Student: The target is ribonuclease Z from Flavobacteriia: MKIDQNSKYTLLYADEENIKVFLEKLNNELDNLEKENIIVTFSDNFKRKKEDFLLFLDIAAHKKELGTSFVLVYKDIDADDYPEDFNIVPTLTEAEDILDMEAMERELGF

The starting binder is a nanobody: QWQLVESGGGLVQAGGSLRLSCTASGFSVSKHLMGWYRQTAGNEREWVAFISKAGFTAYADSVKGRFTISRDNAKNTVYLQMNSLKPEDTAVYYCATYSFISTLLYEYWGQGTPVTVSS

Predicted complex (target, then binder):
């Protein structure tokens, strides 16, 4: 897992053997990232099954409860496979737009 | 302390139906992602279905339209309604959940309930 931080978010690059190894490393970092918005990107050769991204639902809900954003970036997704409030988008630009929108919603009390 | 106990497996004719139950103890099924997996001899466990805390359901392509996952929070039980069963659905079915305790992902599994679908 590679970590790159800026003033708006922490970018995580998933290059682990599988989703479970990545999730354990992510979970090891969550205390350090408690107040951080998180965007997760994946290596082109990252091995994943259809159900793997559903394992992020609890982490995403926890980050939302903490008043932060959590977004996955993955090129070839079917949005119908995920809950509407789960942030998975095909590009980093779209992920950054989600962060800006959610930050505005928090400020306005939505 | 967390336990999952599956029941409802058995022998059924192709085209038939079964309902599997998974009763949890030590935690509330409403507070965790709950899932069903299945395993045939010599193979790894295969994901079948998930139900999220909020009630979102997802299914493997091989069972979509035939299987329905649901839960009864008052009974602390998750169900798998299996319709239009095929011989390839023959497996041991496991209920599962996941918990992050501190930094580690813990997987919790039941003992399994065998399902045999005869032609």
């Amino acid at each position: 897992m590679k970590i790159d931080q800026n003033s708006k978010y922490t970018l995580l690059y998933a290059d682990e053997e599988n989703i479970k190894v990545f999730l354990e490393k992510l979970n090891n970092e969550l205390d350090n990232l408690e107040k951080e918005n998180i965007i997760v990107t994946f290596s082109d050769n990252f091995k994943r099954k259809k159900e793997d991204f559903l394992l992020f639902l609890d982490i995403a809900a926890h980050k939302k409860e903490l008043g932060t954003s959590f977004v996955l970036v993955y090129k070839d997704i079917d949005a119908d496979d995920y809950p509407e409030d789960f942030n998975i988008v095909p590009t980093l630009t779209e992920a950054e737009d989600i962060l800006d929108m959610e930050a505005m919603e928090r400020e306005l009390g939505f | 302390q967390w336990q999952l106990v599956e029941s409802g497996g058995g022998l059924v004719q192709a085209g038939g139906s079964l309902r599997l139950s998974c009763t949890a103890s030590g935690f509330s099924v409403s507070k965790h992602l709950m899932g069903w997996y299945r395993q045939t001899a010599g193979n790894e466990r295969e994901w079948v279905a998930f139900i999220s805390k909020a009630g979102f359901t997802a299914y493997a392509d091989s069972v979509k339209g035939r299987f329905t996952i649901s839960r009864d929070n008052a009974k602390n039980t998750v169900y798998l309604q299996m319709n239009s069963l095929k011989p390839e659905d023959t497996a041991v079915y496991y209920c599962a959940t996941y918990s992050f305790i501190s930094t580690l992902l813990y997987e919790y599994w039941g003992q399994g309930t065998p399902v045999t679908v005869s032609s």

The structures are computer models, and every effect on binding is an estimate that no experiment has tested.

Would a variant with binder substitutions Phe56 to Gln and Leu104 to Gly beat the starting design?

Tutor: Most likely yes, by a wide predicted margin, so both carry forward. In CDR2, Phe56 rests against target Asp81, Tyr82 and Pro83, whereas Gln56 keeps Pro83 and hydrogen-bonds to Asp85. Position 104, in CDR3, only grazes the target either way. Binder Ser52, Lys53 and Ala58 gain contacts, while a few others disappear. The new hydrogen bond may help, but neither substitution can take sole credit.

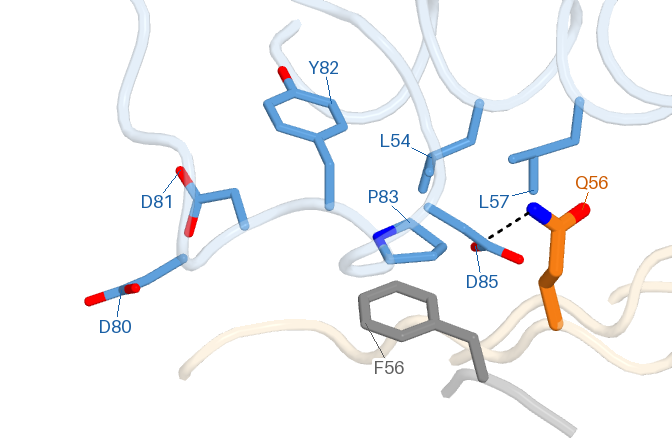
Phe56 to Gln near target Asp81, Tyr82, Pro83 and Asp85, with the old side chain gray, the new one orange and target residues blue. Here and below, any dashes link polar atoms that lie close in one sampled model; the text counts only contacts that most of the models share.

Student: Does changing binder Leu33 to Glu impair binding?

Tutor: Yes, predicted binding is much weaker. This CDR1 leucine sits against target Leu55 and makes a backbone hydrogen bond to Asp58. Glutamate still reaches Leu55, but loses that bond and brings its negative charge beside Asp58, which probably repels it.

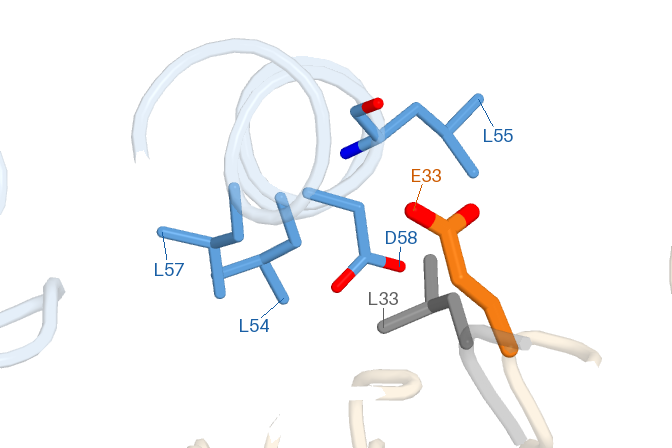
Leu33 to Glu beside target Leu55 and Asp58.

Student: How would you describe the joint impact of binder Thr57 to Asn and Phe100 to Asp?

Tutor: Strongly negative, the models suggest. Position 57, in CDR2, skims target Pro83 before and after. In CDR3, Phe100 lies against target Leu23 and Asn27, while aspartate finds no lasting partner. Losing the aromatic ring is the likelier cause, though the substitutions are not assessed separately.

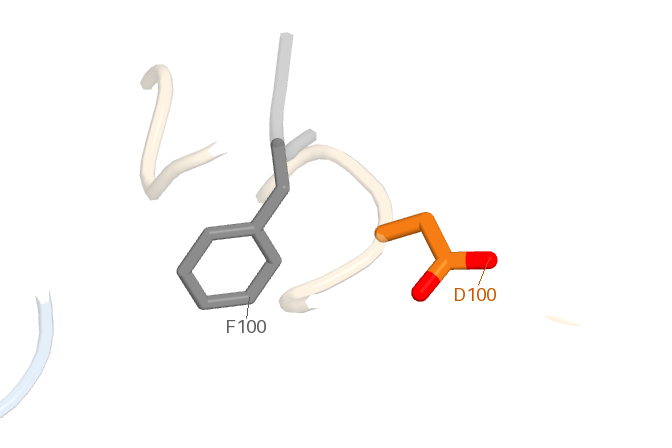
Phe100 to Asp, with the old binder overlaid on the new pose and no target residue near enough to draw.

Student: If a variant with binder Gln56 to Trp were built, would it beat the best design so far?

Tutor: Probably not; it is predicted to fall far short. Glutamine touches target Pro83 and hydrogen-bonds to Asp85. The tryptophan variant cannot be placed reliably on the target, so its contacts are unknown. The bulky ring may be a poor match for this partly polar site.

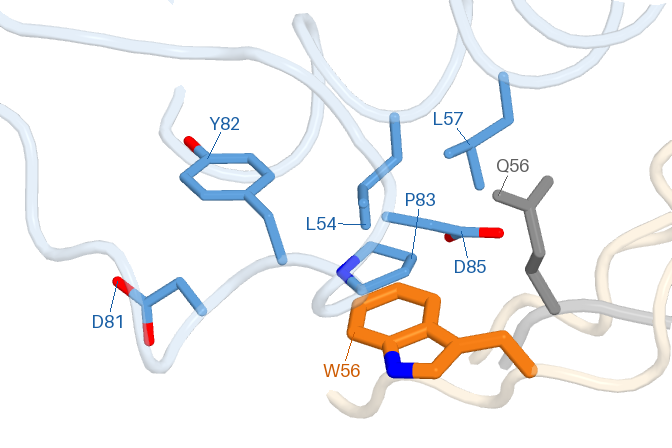
Gln56 to Trp near target Tyr82, Pro83 and Asp85.

Student: Does binder Ser52 to Arg weaken binding?

Tutor: Yes, severely in the prediction. This small CDR2 serine tucks against target Leu57. With arginine, the models settle on no trustworthy arrangement, perhaps because a long, charged side chain has no room there.

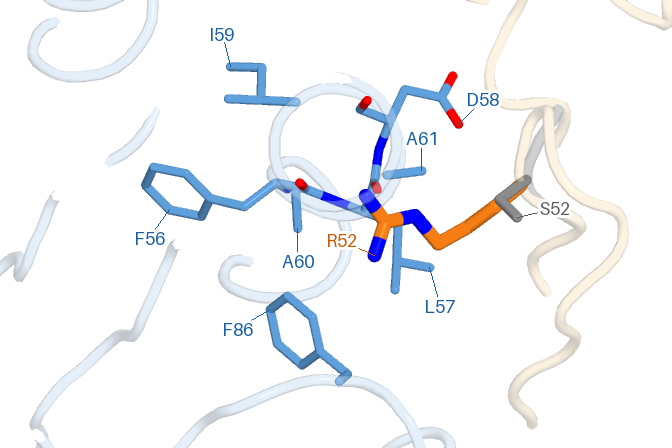
Ser52 to Arg, overlaid on the earlier design's pose, near target Leu57, Asp58 and Phe86.

Student: What is the impact of binder Leu33 to His?

Tutor: Most likely negative, with a large predicted loss. Leucine's contacts with target Leu55 and Asp58 give way to an uncertain binding geometry. Together with the glutamate result, this suggests that the position prefers a nonpolar side chain.

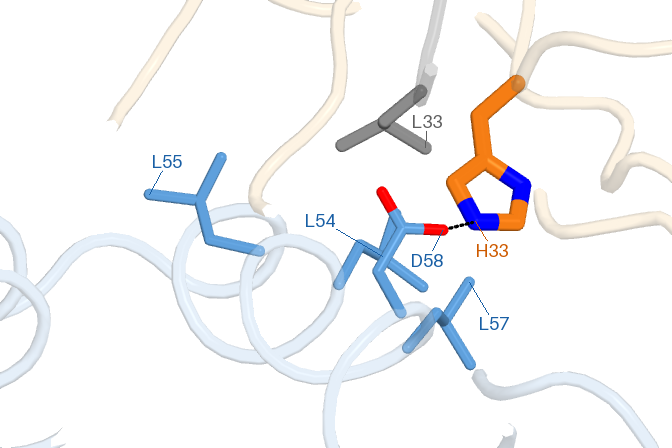
Leu33 to His near target Leu54, Leu55 and Asp58.

Student: Would changing binder Ala58 to Gly improve on the best design so far?

Tutor: Probably not; computed binding is far poorer. This CDR2 alanine meets target Leu54, and the glycine variant has no dependable placement. Removing the methyl group may leave a hydrophobic gap or loosen the backbone.

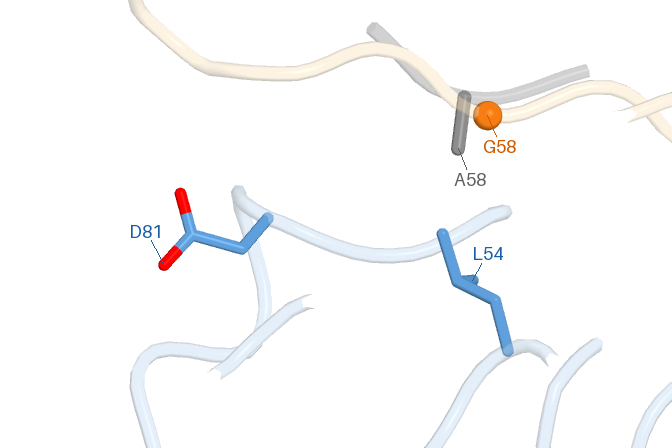
Ala58 to Gly near target Leu54 and Asp81.

Student: Does binder Glu107 to Gln impair binding?

Tutor: Yes, a large loss is expected. Glu107, in CDR3, lies against target Lys20 and forms a salt bridge with it. Glutamine is similar in size but neutral, and manages only a hydrogen bond, so the charge appears to matter.

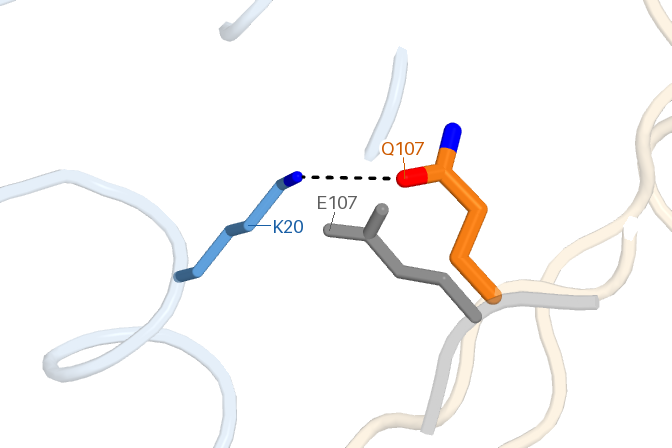
Glu107 to Gln beside target Lys20.

Student: How would you describe the effect of binder Gln56 to Ser?

Tutor: Negative, according to the prediction. Serine keeps the contact with target Pro83 but loses Asp85, hydrogen bond included. Polarity alone seems insufficient without glutamine's reach.

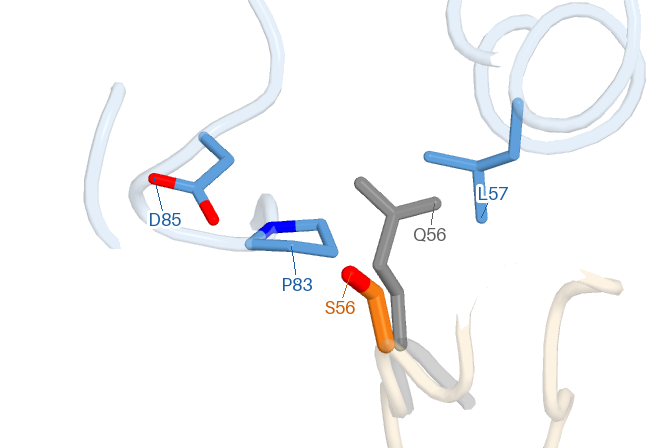
Gln56 to Ser near target Leu57, Pro83 and Asp85.

Student: Would a variant with binder Ile101 to Pro outperform the best design so far?

Tutor: Probably not; it is expected to fall short. This CDR3 isoleucine has no persistent target contact. With proline, binder positions 100 and 101 gain backbone hydrogen bonds to target Asn27, while binder Gln56 loses its packing against target Asp85. These mixed changes do not clearly explain the decline.

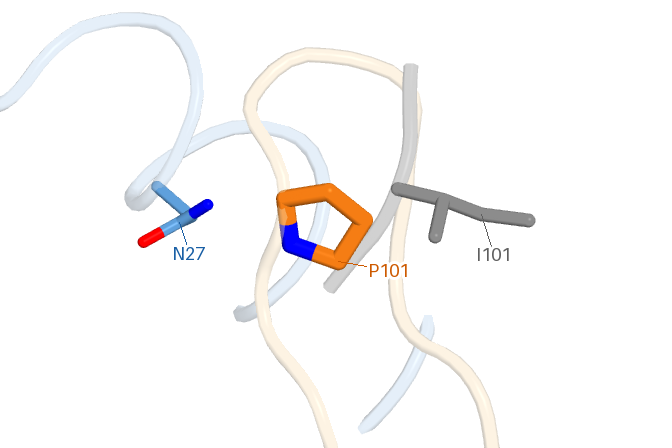
Ile101 to Pro beside target Asn27.

Student: Does binder His32 to Gly hurt binding?

Tutor: No, it improves predicted binding, and this becomes the best design so far. Either residue at this CDR1 position only brushes target Asp58. Binder Lys53 and Leu105 even lose packing against target Asp58 and Glu24, respectively, so the contacts leave the gain unexplained.

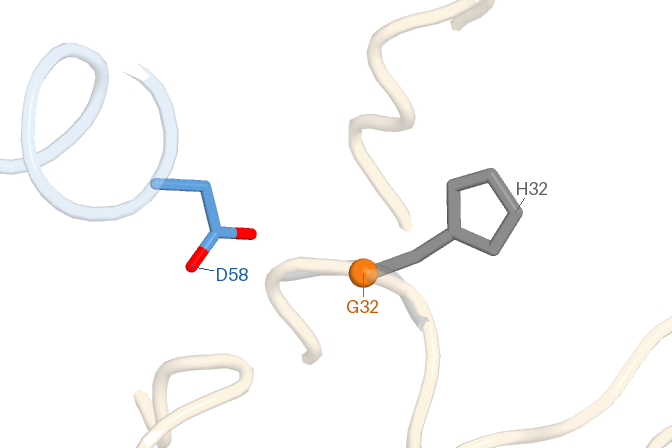
His32 to Gly beside target Asp58.

Student: What effect does binder Leu105 to Arg have?

Tutor: A negative one, the models indicate. This CDR3 leucine now lightly touches target Leu23, Glu24 and Asn27. Arginine holds on to none of them, and binder Phe100 loses its contact with target Asn27, so the substitution may unsettle the loop.

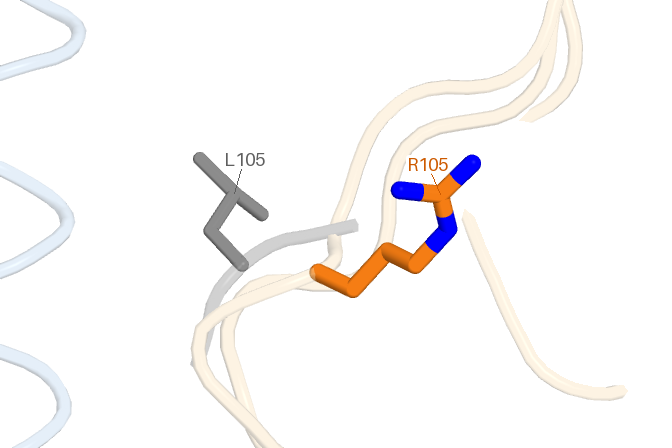
Leu105 to Arg, with the old binder overlaid on the new pose and no target residue within drawing range.

Student: Would binder Gly32 to Ser beat the best design so far?

Tutor: Probably not; they are predicted to be about even, so glycine stays. Serine makes the same glancing contact with target Asp58. A small residue seems to be enough here.

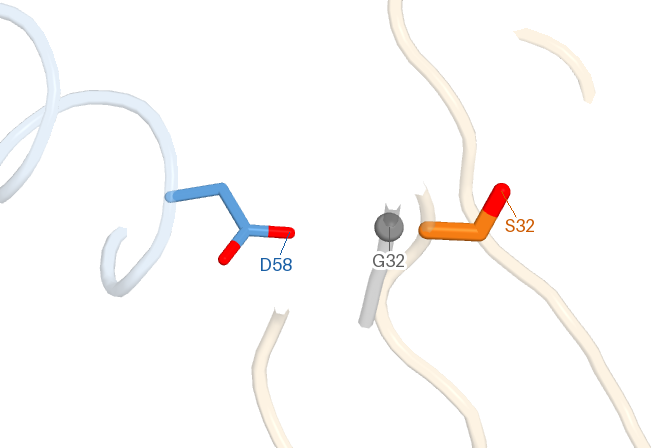
Gly32 to Ser beside target Asp58.

Student: Does binder Leu105 to Tyr impair binding?

Tutor: No, modelled binding is essentially unchanged, and leucine is kept. Tyrosine skims target Lys20, Glu24 and Asn27, much the same patch as leucine. The position apparently accepts another largely hydrophobic side chain more readily than arginine.

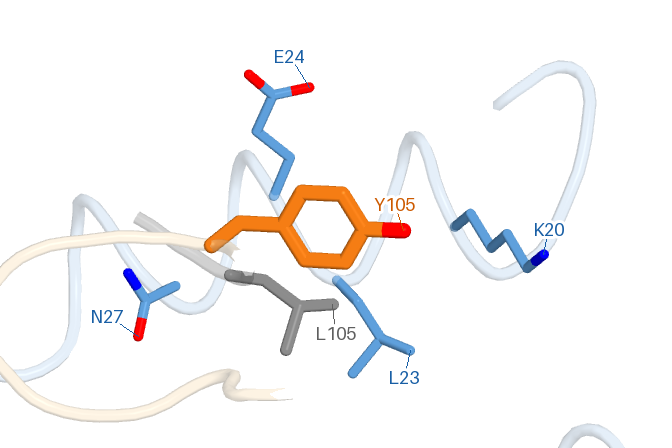
Leu105 to Tyr near target Lys20, Leu23, Glu24 and Asn27.

Student: How would you describe the impact of binder Gly104 to Arg?

Tutor: Negligible in the prediction, so glycine remains. Where glycine grazes target Glu24 and Asn27, arginine forms a salt bridge with Glu24, and binder Ser102 and Thr103 gain contacts too. The cost of ordering a long side chain and stripping away its water may offset those additions.

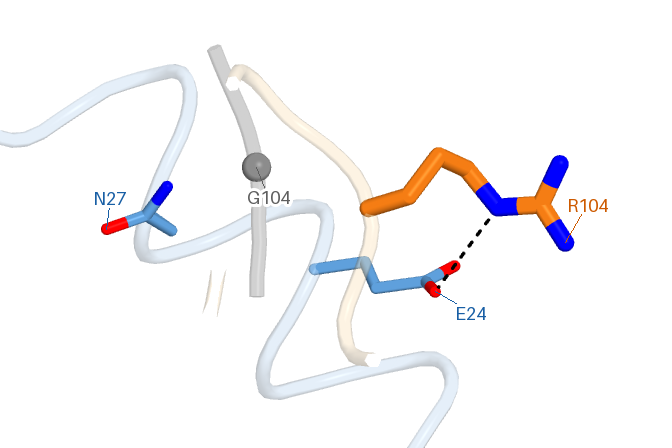
Gly104 to Arg near target Glu24 and Asn27.

Student: If a variant with binder Ser99 to Ile were built, would it beat the best design so far?

Tutor: Most likely yes; predicted binding improves, and the substitution is kept. Neither residue at this CDR3 position makes lasting contact with the target, although binder Lys53 regains its packing against target Asp58. Isoleucine might support the binding loops from within, but the contacts do not establish that.

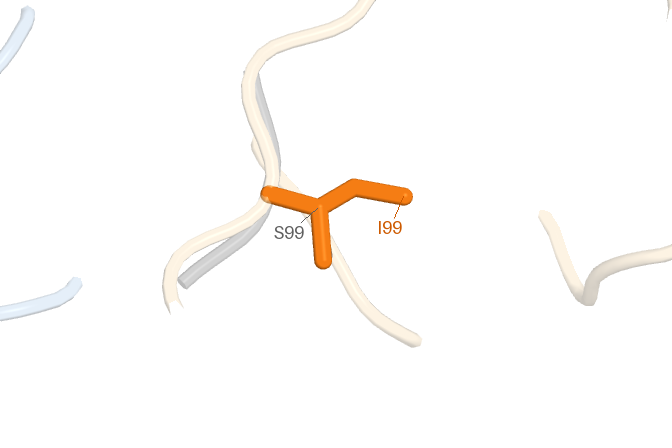
Ser99 to Ile, with no target residue near enough to draw.

Student: Which design comes out best overall?

Tutor: The one combining His32 to Gly, Phe56 to Gln, Ser99 to Ile and Leu104 to Gly. It is predicted to bind far better than the start, with a confidently modelled interface: QWQLVESGGGLVQAGGSLRLSCTASGFSVSKGLMGWYRQTAGNEREWVAFISKAGQTAYADSVKGRFTISRDNAKNTVYLQMNSLKPEDTAVYYCATYIFISTGLYEYWGQGTPVTVSS

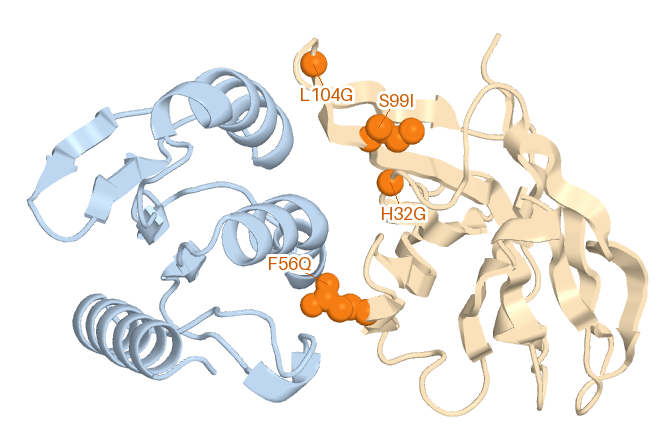
The whole final complex, with the target pale blue, the binder pale orange and side chains that differ from the start as orange spheres.

Student: What does this target want from a binder?

Tutor: The predictions favor a close, mostly nonpolar fit over the target's helical Leu54, Leu55 and Leu57, supplied by binder Leu33, Trp47 and Phe50 and the small Ser52 and Ala58. They also appear to favor an aromatic ring at binder position 100, against target Leu23, Asn27 and Ile59.

Among polar contacts, they favor glutamine at binder position 56, reaching target Asp85, and a negative charge at binder position 107, facing target Lys20. The final model also has backbone hydrogen bonds to target Asn27 and Asp58. Binder framework residues Glu44, Asp61 and Lys64 form salt bridges with target Lys49, Lys50 and Asp81, respectively, though no variant tests them.

Away from the main contacts, the binder scores well with a small residue at 32, isoleucine at 99, and leucine or tyrosine at 105. The predictions argue against glutamate or histidine at 33, arginine at 52 or 105, tryptophan or serine at 56, glycine at 58 and proline at 101. Extra contacts alone do not ensure better predicted binding.